Shaping a helical minibinder for a peptidase M15A domain

The site poses a problem of mixed chemistry: greasy side chains lie among charged groups and exposed loop backbone, and a binder must suit them all at once. The target is a peptidase M15A C-terminal domain-containing protein from unclassified Gemmatimonadota.

Target sequence: MMTVAQFAEAVHQYERHFGASETSGFRTPVHNRFEGGQPDSAHLFGLARDLVYDGAVPPLNDVQSFAAPLGLMVIRETDKPHDHIQPTGWKVWVAEHADLIPRVT

Starting binder, 78 residues: MSYRELDRKAEKLIREMIKSVRNADGKESFEELVEELKEIIKEAAELPASDDDEDSREFHKHLEMNMKILIAEFRELQ

Computed backbone of the complex, before any changes:
């Protein structure tokens, strides 16, 4: 699992490559709940970014192919104006560390 | 200070700490952010129980966890 600093640097490289800007990063529990985020959201640890593109939205396959070697997973939802980025393997990591997750559900 | 005010300050502060760790800022600059966050955590822990909801009761613990993670990451970069 990558560190917060490694994640921020990887996302920076992604942003520079595609021309993207962050709209959301670290979230407190109240902010995360307001956004409809999951109780185990990577946003709660500063390990997620929501991004919008400065120009045309790149094809999903292109962004996923670029992100994977950086250790990043890109999630695009049809009803959202942004892409969500988190570390590859976040779901496995949070499941293995459930006892460290605050009870902020 | 109210819960909403503490929440906004804490979120901004942790975002600044993440930026500081990423940029490998000076130790003194990072430690100032840590001291500010410690004060917010203390105030959050002292909020009256009658004003608390579930998020309020766990807020300071969430902040403390993230603070400890960022301190550890910053120290590894020194």
């Amino acid at each position: 699992m990558m560190t917060v600093a490694q994640f921020a640097e990887a996302v920076h490289q992604y942003e520079r490559h595609f021309g993207a800007s962050e709209t959301s990063g670290f979230r407190t529990p109240v902010h995360n709940r307001f956004e409809g985020g999951q109780p185990d959201s990577a946003h709660l640890f500063g390990l997620a970014r929501d991004l919008v593109y400065d120009g045309a939205v790149p094809p999903l396959n292109d962004v996923q192919s670029f992100a994977a070697p950086l250790g990043l997973m890109v999630i695009r939802e049809t009803d959202k104006p942004h892409d969500h980025i988190q570390p590859t393997g976040w779901k496995v990591w949070v499941a293995e560390h459930a006892d460290l997750i605050p009870r902020v559900t | 200070m109210s819960y909403r005010e503490l929440d906004r300050k804490a979120e901004k502060l942790i975002r600044e700490m993440i930026k500081s760790v990423r940029n490998a800022d000076g130790k003194e600059s990072f430690e100032e952010l840590v001291e500010e966050l410690k004060e917010i955590i203390k105030e959050a822990a002292e909020l009256p129980a009658s004003d608390d909801d579930e998020d309020s009761r766990e807020f300071h613990k969430h902040l403390e966890m993230n603070m400890k993670i960022l301190i550890a990451e910053f120290r590894e970069l020194q």

All structures and binding outcomes here are computational estimates, and none has been measured. Each round mutates the best binder so far, called the parent, and only improvements are carried forward.

1. Problem: Binder Glu11 lies against target Phe26 and hydrogen-bonds to Thr28 and His31, while binder Asp55 touches target Val30 and pairs with Arg33. What does Glu11Gln + Asp55Gln do? Solution: It is predicted to weaken binding sharply, leaving no reliable bound arrangement. Neutral amides probably replace the acids poorly, though either mutation could be responsible.

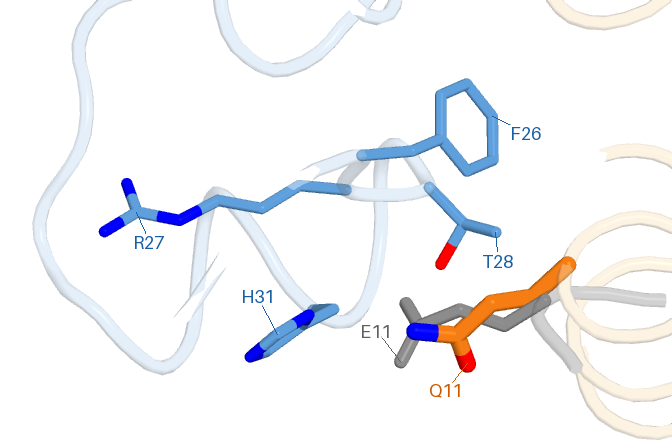
Glu11Gln, with the old side chain gray, the new one orange, and target Phe26, Arg27, Thr28 and His31 blue. These views use one predicted model apiece and draw its polar contacts as dashes; some don't hold up in repeat predictions, and the text doesn't count them.

2. Problem: Binder Val21 grazes target Ala5, and binder Phe59 rests on target Thr28. How does Val21His + Phe59Tyr fare? Solution: The pair is predicted to diminish binding. His21 finds no lasting partner, Tyr59 shifts to target Val30, and binder Tyr3 and Asp55 lose that valine. The added polar groups may unsettle the local packing.

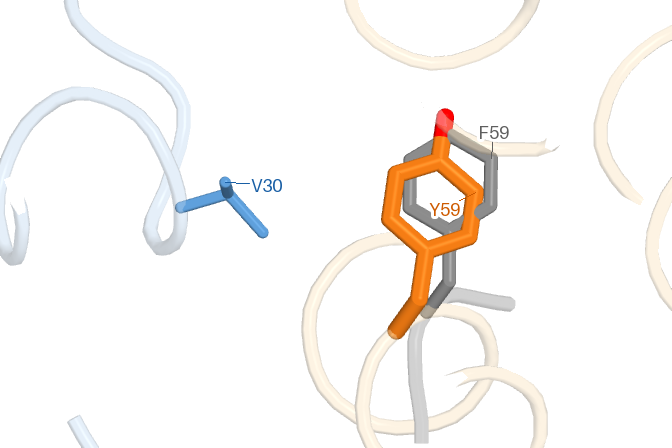
Phe59Tyr beside target Val30, with the parent laid onto the new pose.

3. Problem: Tyr3, in the binder's first helix, covers target Val30. What follows from Tyr3Glu? Solution: This mutation is predicted to weaken binding greatly. No dependable complex emerges, plausibly because a charged carboxylate cannot cover a valine as an aromatic ring does.

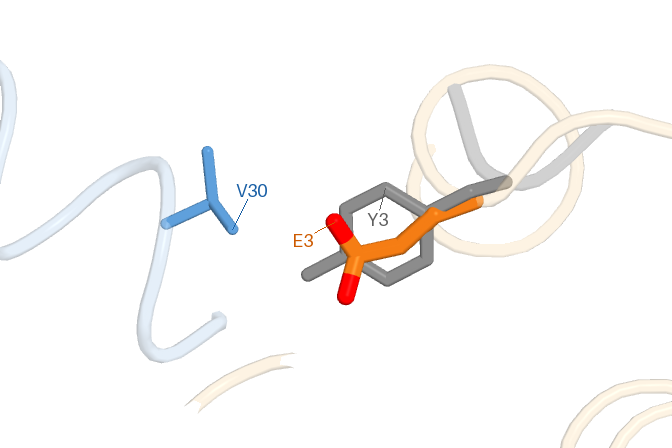
Tyr3Glu near target Val30, laid onto the parent's pose.

4. Problem: In the binder's third helix, Glu58 touches target Arg103 and Val104. Binder Glu73 meets target Thr3 and hydrogen-bonds to the backbone of Val4 and Ala5. What about Glu58Asn + Glu73Phe? Solution: Together they are predicted to diminish binding severely, and the binder's placement becomes uncertain. Phenylalanine cannot accept those hydrogen bonds, and asparagine removes a charge near an arginine, so both may contribute.

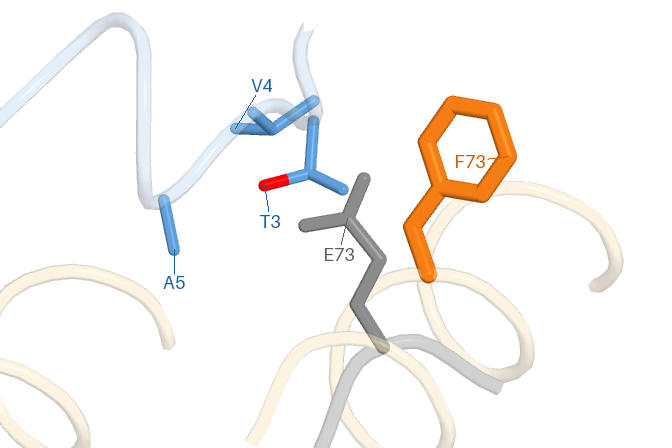
Glu73Phe near target Thr3, Val4 and Ala5, laid onto the parent's pose.

5. Problem: Binder Glu11 bonds to target Thr28 and His31, and binder Ile18 touches target Val4. How does Glu11Leu + Ile18Met compare? Solution: It is predicted to weaken binding. Leu11 lies along target Phe26, Arg27 and Thr28 without hydrogen bonds, while Met18 adds target Phe26 and Gly46. Binder Glu73 also loses its bond to target Ala5. The extra packing apparently fails to repay the polar losses.

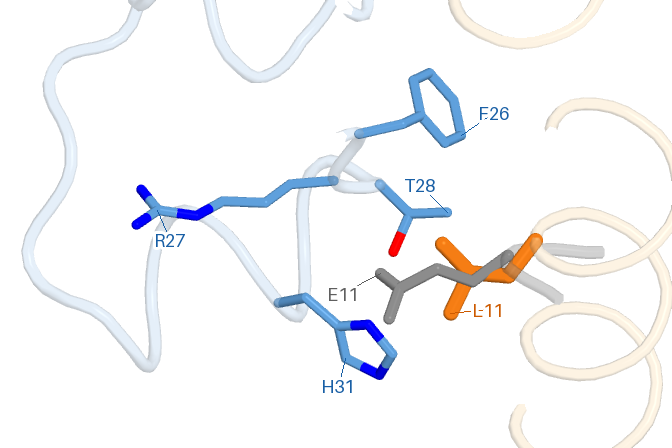
Glu11Leu among target Phe26, Arg27, Thr28 and His31.

6. Problem: Binder Tyr3 sits against target Val30. What happens when Tyr3Phe removes its hydroxyl? Solution: The change is predicted to strengthen binding, and this design becomes the parent. Phe3 keeps the same partner, while binder Met65 loses target Pro102. A purely nonpolar ring may suit valine better, but the contacts alone do not explain the gain.

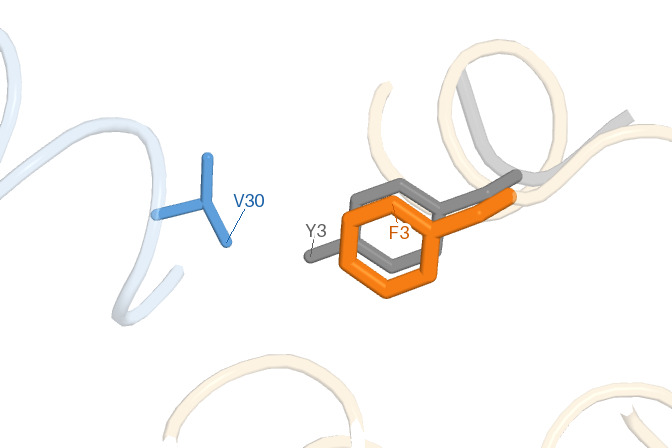
Tyr3Phe beside target Val30.

7. Problem: Binder Ile18 now touches target Val4 and Phe26, and binder Asn66 hydrogen-bonds to the backbone of target Leu44. What comes of Ile18Gln + Asn66Trp? Solution: The combination is predicted to weaken binding drastically, with no convincing docking. Tryptophan may be too bulky here, glutamine too polar, or both.

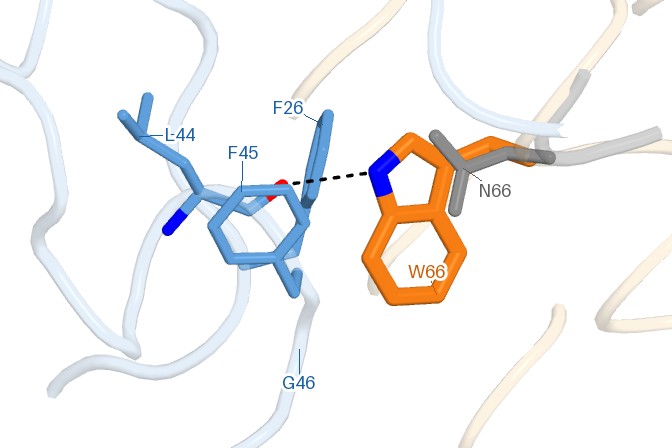
Asn66Trp with target Phe26, Leu44, Phe45 and Gly46.

8. Problem: Binder Val21 and Ile69 only brush target Ala5 and Phe45, respectively. What is the effect of Val21Leu + Ile69Leu? Solution: It is predicted to boost binding, and both mutations enter the parent. Leu69 settles against target Phe45, Leu21 skims target Val4 and Ala5, and binder His62 gains target Pro102. A closer nonpolar fit is the likely reason, though neither leucine is tested alone.

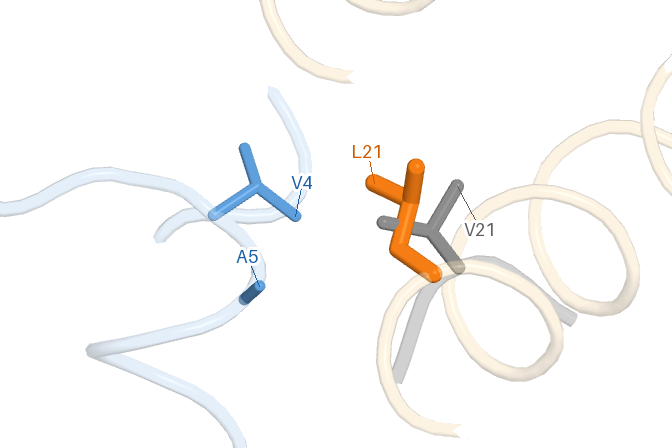
Val21Leu near target Val4 and Ala5.

9. Problem: Binder Asp7 hydrogen-bonds to target Thr28, which binder Phe59 now scarcely reaches. Where does Asp7Glu + Phe59Leu lead? Solution: The pair is predicted to strengthen binding and is carried forward. Glu7 keeps the bond, and Leu59 rests against the threonine. Binder Glu58 gains target Pro29 and a salt bridge to Arg33, although binder Arg15 loses its bond to the backbone of target Phe26. The helices may now sit more snugly around this loop.

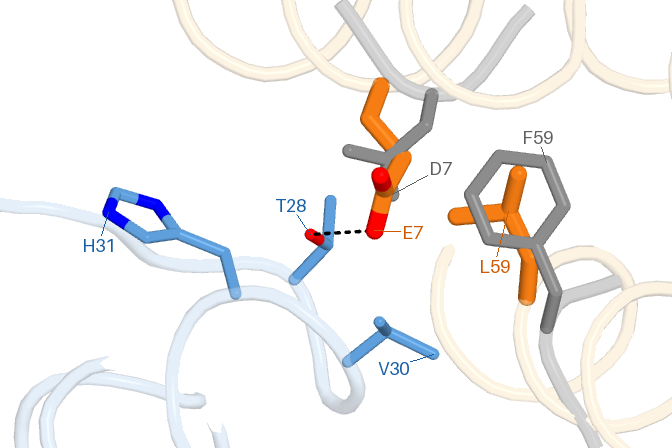
Asp7Glu + Phe59Leu around target Thr28, Val30 and His31.

10. Problem: Binder Arg22 touches target Ala8 and His12 and pairs with Glu9, while binder Glu54 pairs with target Arg103. What does Arg22Pro + Glu54Pro bring? Solution: Predicted binding is about the same, so the parent stays. Both prolines make only glancing contact, but binder Asp53 replaces Glu58 in a salt bridge with target Arg33. Such rearrangements may offset the lost pairs.

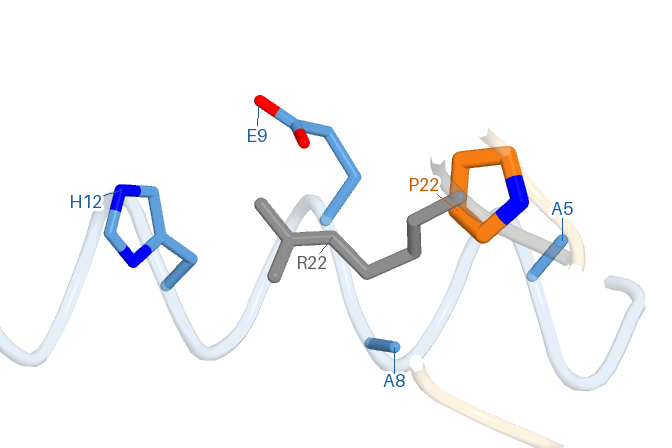
Arg22Pro opposite target Ala5, Ala8, Glu9 and His12.

11. Problem: Binder His62 nestles among target Phe26, Pro29, Leu44 and Pro102, hydrogen-bonding to the Leu44 backbone. How does His62Leu perform? Solution: It is predicted to diminish binding. Leucine keeps those neighbours and adds target Thr28 but cannot form the bond, and binder Asn66 loses target Phe26. This pocket seems to reward a polar group as well as bulk.

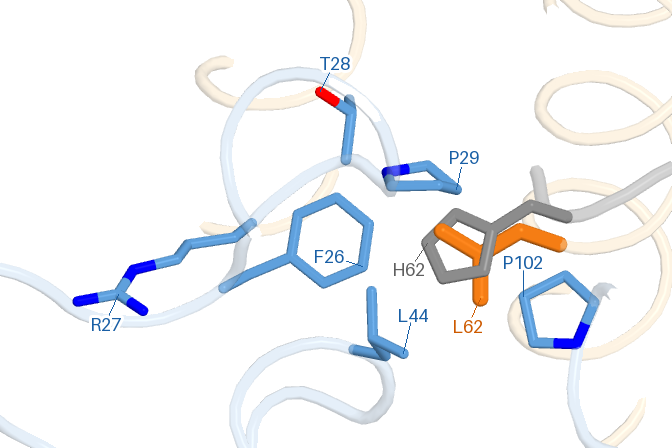
His62Leu among target Phe26, Thr28, Pro29, Leu44 and Pro102.

12. Problem: Binder Arg22 meets target Ala8, Glu9 and His12, and binder Leu63 leans on target Phe26. What results from Arg22Leu + Leu63Arg? Solution: The exchange is predicted to weaken binding greatly, and no trustworthy complex appears. Burying a charge beside the target's phenylalanine is a plausible cause, but this round does not separate the mutations.

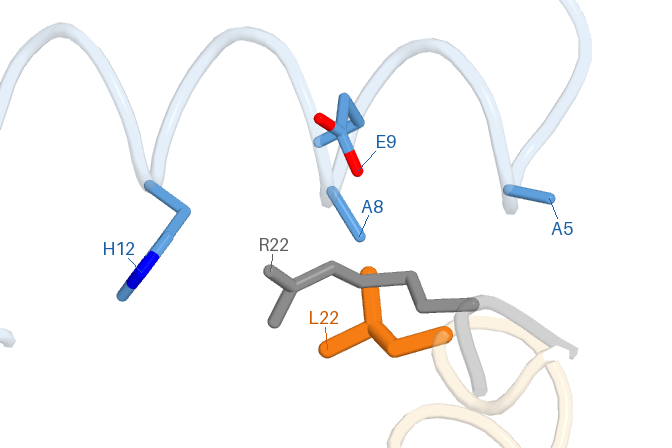
Arg22Leu with target Ala5, Ala8, Glu9 and His12.

13. Problem: Binder Glu7 touches and hydrogen-bonds to target Thr28. What if Glu7Asp restores the shorter acid? Solution: Predicted binding holds steady, and the parent keeps Glu7. Aspartate makes the same contacts, with some reshuffling nearby. This suggests that Phe59Leu supplies most of the gain in round 9.

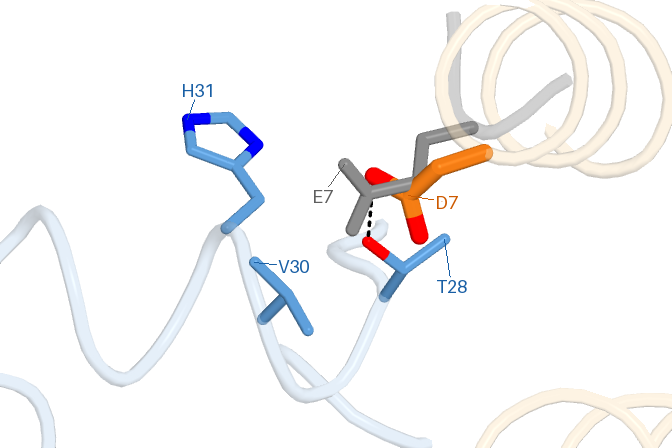
Glu7Asp near target Thr28, Val30 and His31.

14. Problem: Binder Glu54 pairs with target Arg103, while binder Asn66 touches target Phe26 and bonds to the Leu44 backbone. How does Glu54Asp + Asn66Val turn out? Solution: It is predicted to leave binding essentially unchanged and is not kept. Both polar links disappear, but Val66 still meets target Phe26. Compact packing may be enough at this position.

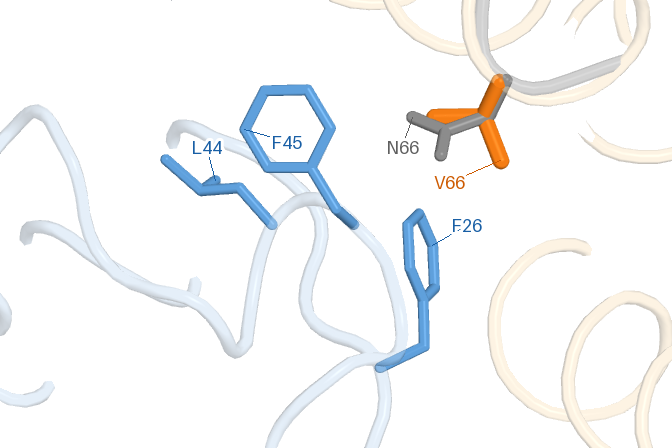
Asn66Val beside target Phe26, Leu44 and Phe45.

15. Problem: With binder Glu54 forming its salt bridge to target Arg103, what does Glu54Asp do alone? Solution: Modelled binding hardly moves, and the parent stands. Asp54 has no persistent partner, so the bridge appears dispensable, perhaps because other binder acids also reach that arginine.

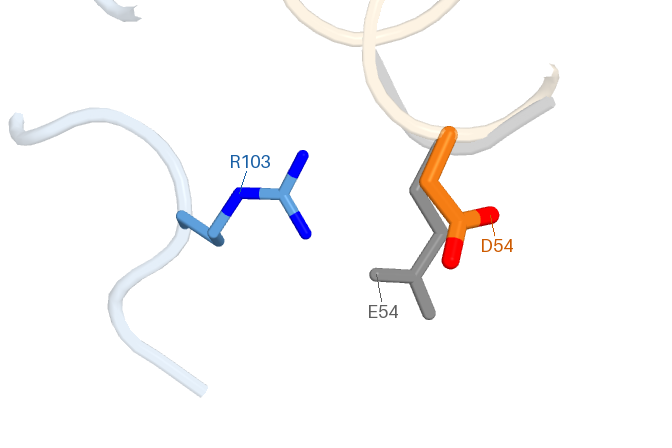
Glu54Asp near target Arg103.

16. Problem: Binder Ile18 rests on target Val4. What does Ile18Tyr change? Solution: The mutation is predicted to weaken binding. Tyrosine keeps that contact and also reaches target Phe26 and Gly46, so lost packing is no explanation. Its ring may crowd the site, or its hydroxyl may lack a partner.

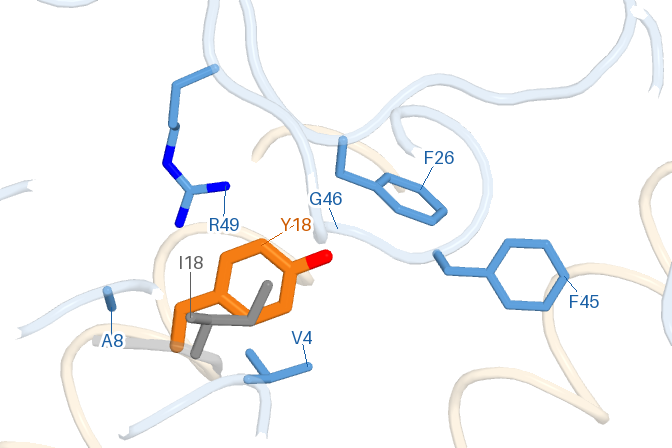
Ile18Tyr among target Val4, Ala8, Phe26, Phe45, Gly46 and Arg49.

17. Problem: Binder Arg15 grazes target Glu22, while binder Arg22 meets target Ala8, Glu9 and His12. How does Arg15Ser + Arg22Leu fare? Solution: Predicted binding stays level, and neither mutation is adopted. Ser15 brushes target Phe26, and Leu22 lies along target Ala5, Ala8 and Glu9, perhaps trading a salt bridge for packing. This tolerance points to Leu63Arg as the likelier cause in round 12.

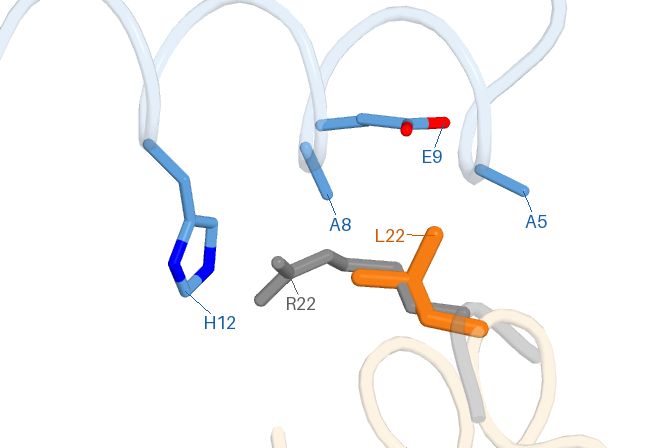
Arg22Leu opposite target Ala5, Ala8, Glu9 and His12.

18. Problem: Binder Ile14 and Asn66 both touch target Phe26, and the asparagine bonds to the backbone of target Leu44. What follows from Ile14Lys + Asn66Leu? Solution: The pair is predicted to diminish binding steeply, leaving no credible docked structure. Since valine is tolerated at binder position 66, a lysine charge against the ring is the stronger suspect, although leucine's size could also matter.

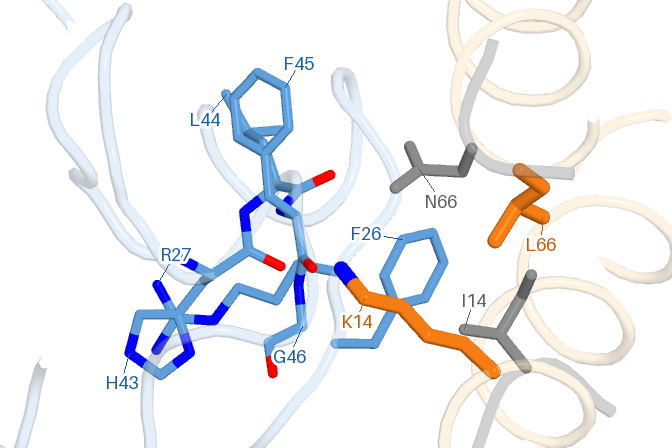
Ile14Lys + Asn66Leu near target Phe26, Arg27, Leu44 and Phe45, laid onto the parent's pose.

19. Problem: Binder Glu11 runs along target Phe26 and Arg27 and hydrogen-bonds to Thr28 and His31. What is the effect of Glu11Tyr? Solution: It is predicted to weaken binding severely, and the binder cannot be placed reliably. A bulky phenol probably cannot reproduce the carboxylate's bonds to both backbone and side chains.

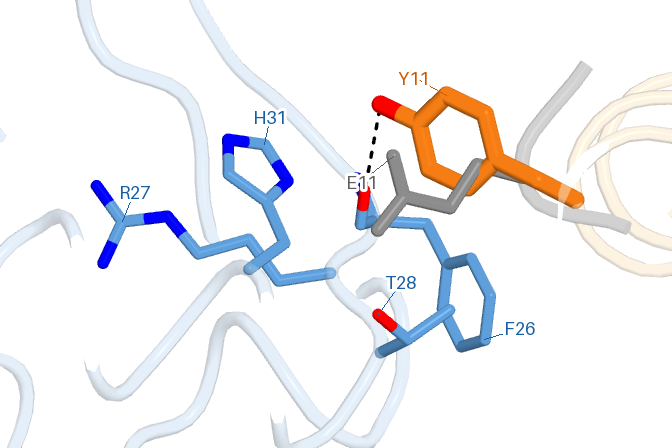
Glu11Tyr with target Phe26, Arg27, Thr28 and His31.

The best design is the parent from round 9, carrying Tyr3Phe + Asp7Glu + Val21Leu + Phe59Leu + Ile69Leu. Together these mutations are predicted to strengthen binding greatly over the start, and the interface is modelled with confidence.

Final sequence: MSFRELERKAEKLIREMIKSLRNADGKESFEELVEELKEIIKEAAELPASDDDEDSRELHKHLEMNMKLLIAEFRELQ

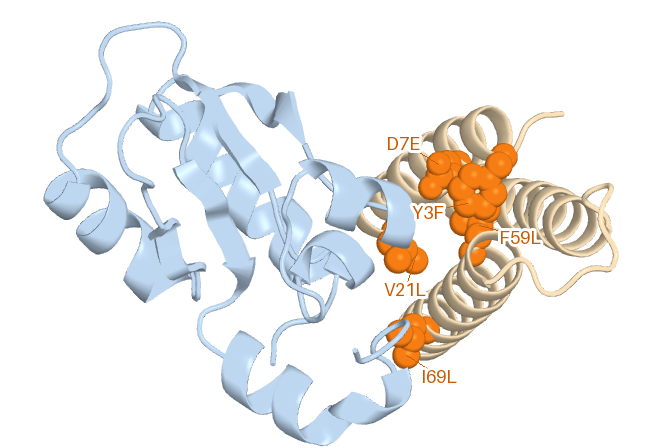
The final complex, with the target pale blue, the binder pale orange, and side chains that differ from the start as orange spheres.

The predictions favor a binder that surrounds target Phe26 with nonpolar side chains such as Ile14 and Leu63. They also favor binder Phe3 on target Val30, binder Leu59 on target Thr28, a modestly sized binder Ile18 on target Val4, and leucines at binder positions 21 and 69, the latter against target Phe45.

Among polar contacts, they favor binder Glu11 bonding to target Thr28 and His31, and binder His62 bonding to the backbone of target Leu44. Binder Glu58, near the target's arginines, and binder Glu73, at the backbone of target Val4 and Ala5, look worth keeping, though they are only tested together. Binder position 7 accepts either acid, and positions 15, 22, 54 and 66 allow some variation. The changes to avoid are a charge facing target Val30 or, probably, Phe26, large rings at binder positions 11, 18 and perhaps 66, and trading the hydrogen bonds of Glu11 or His62 for greasy contact.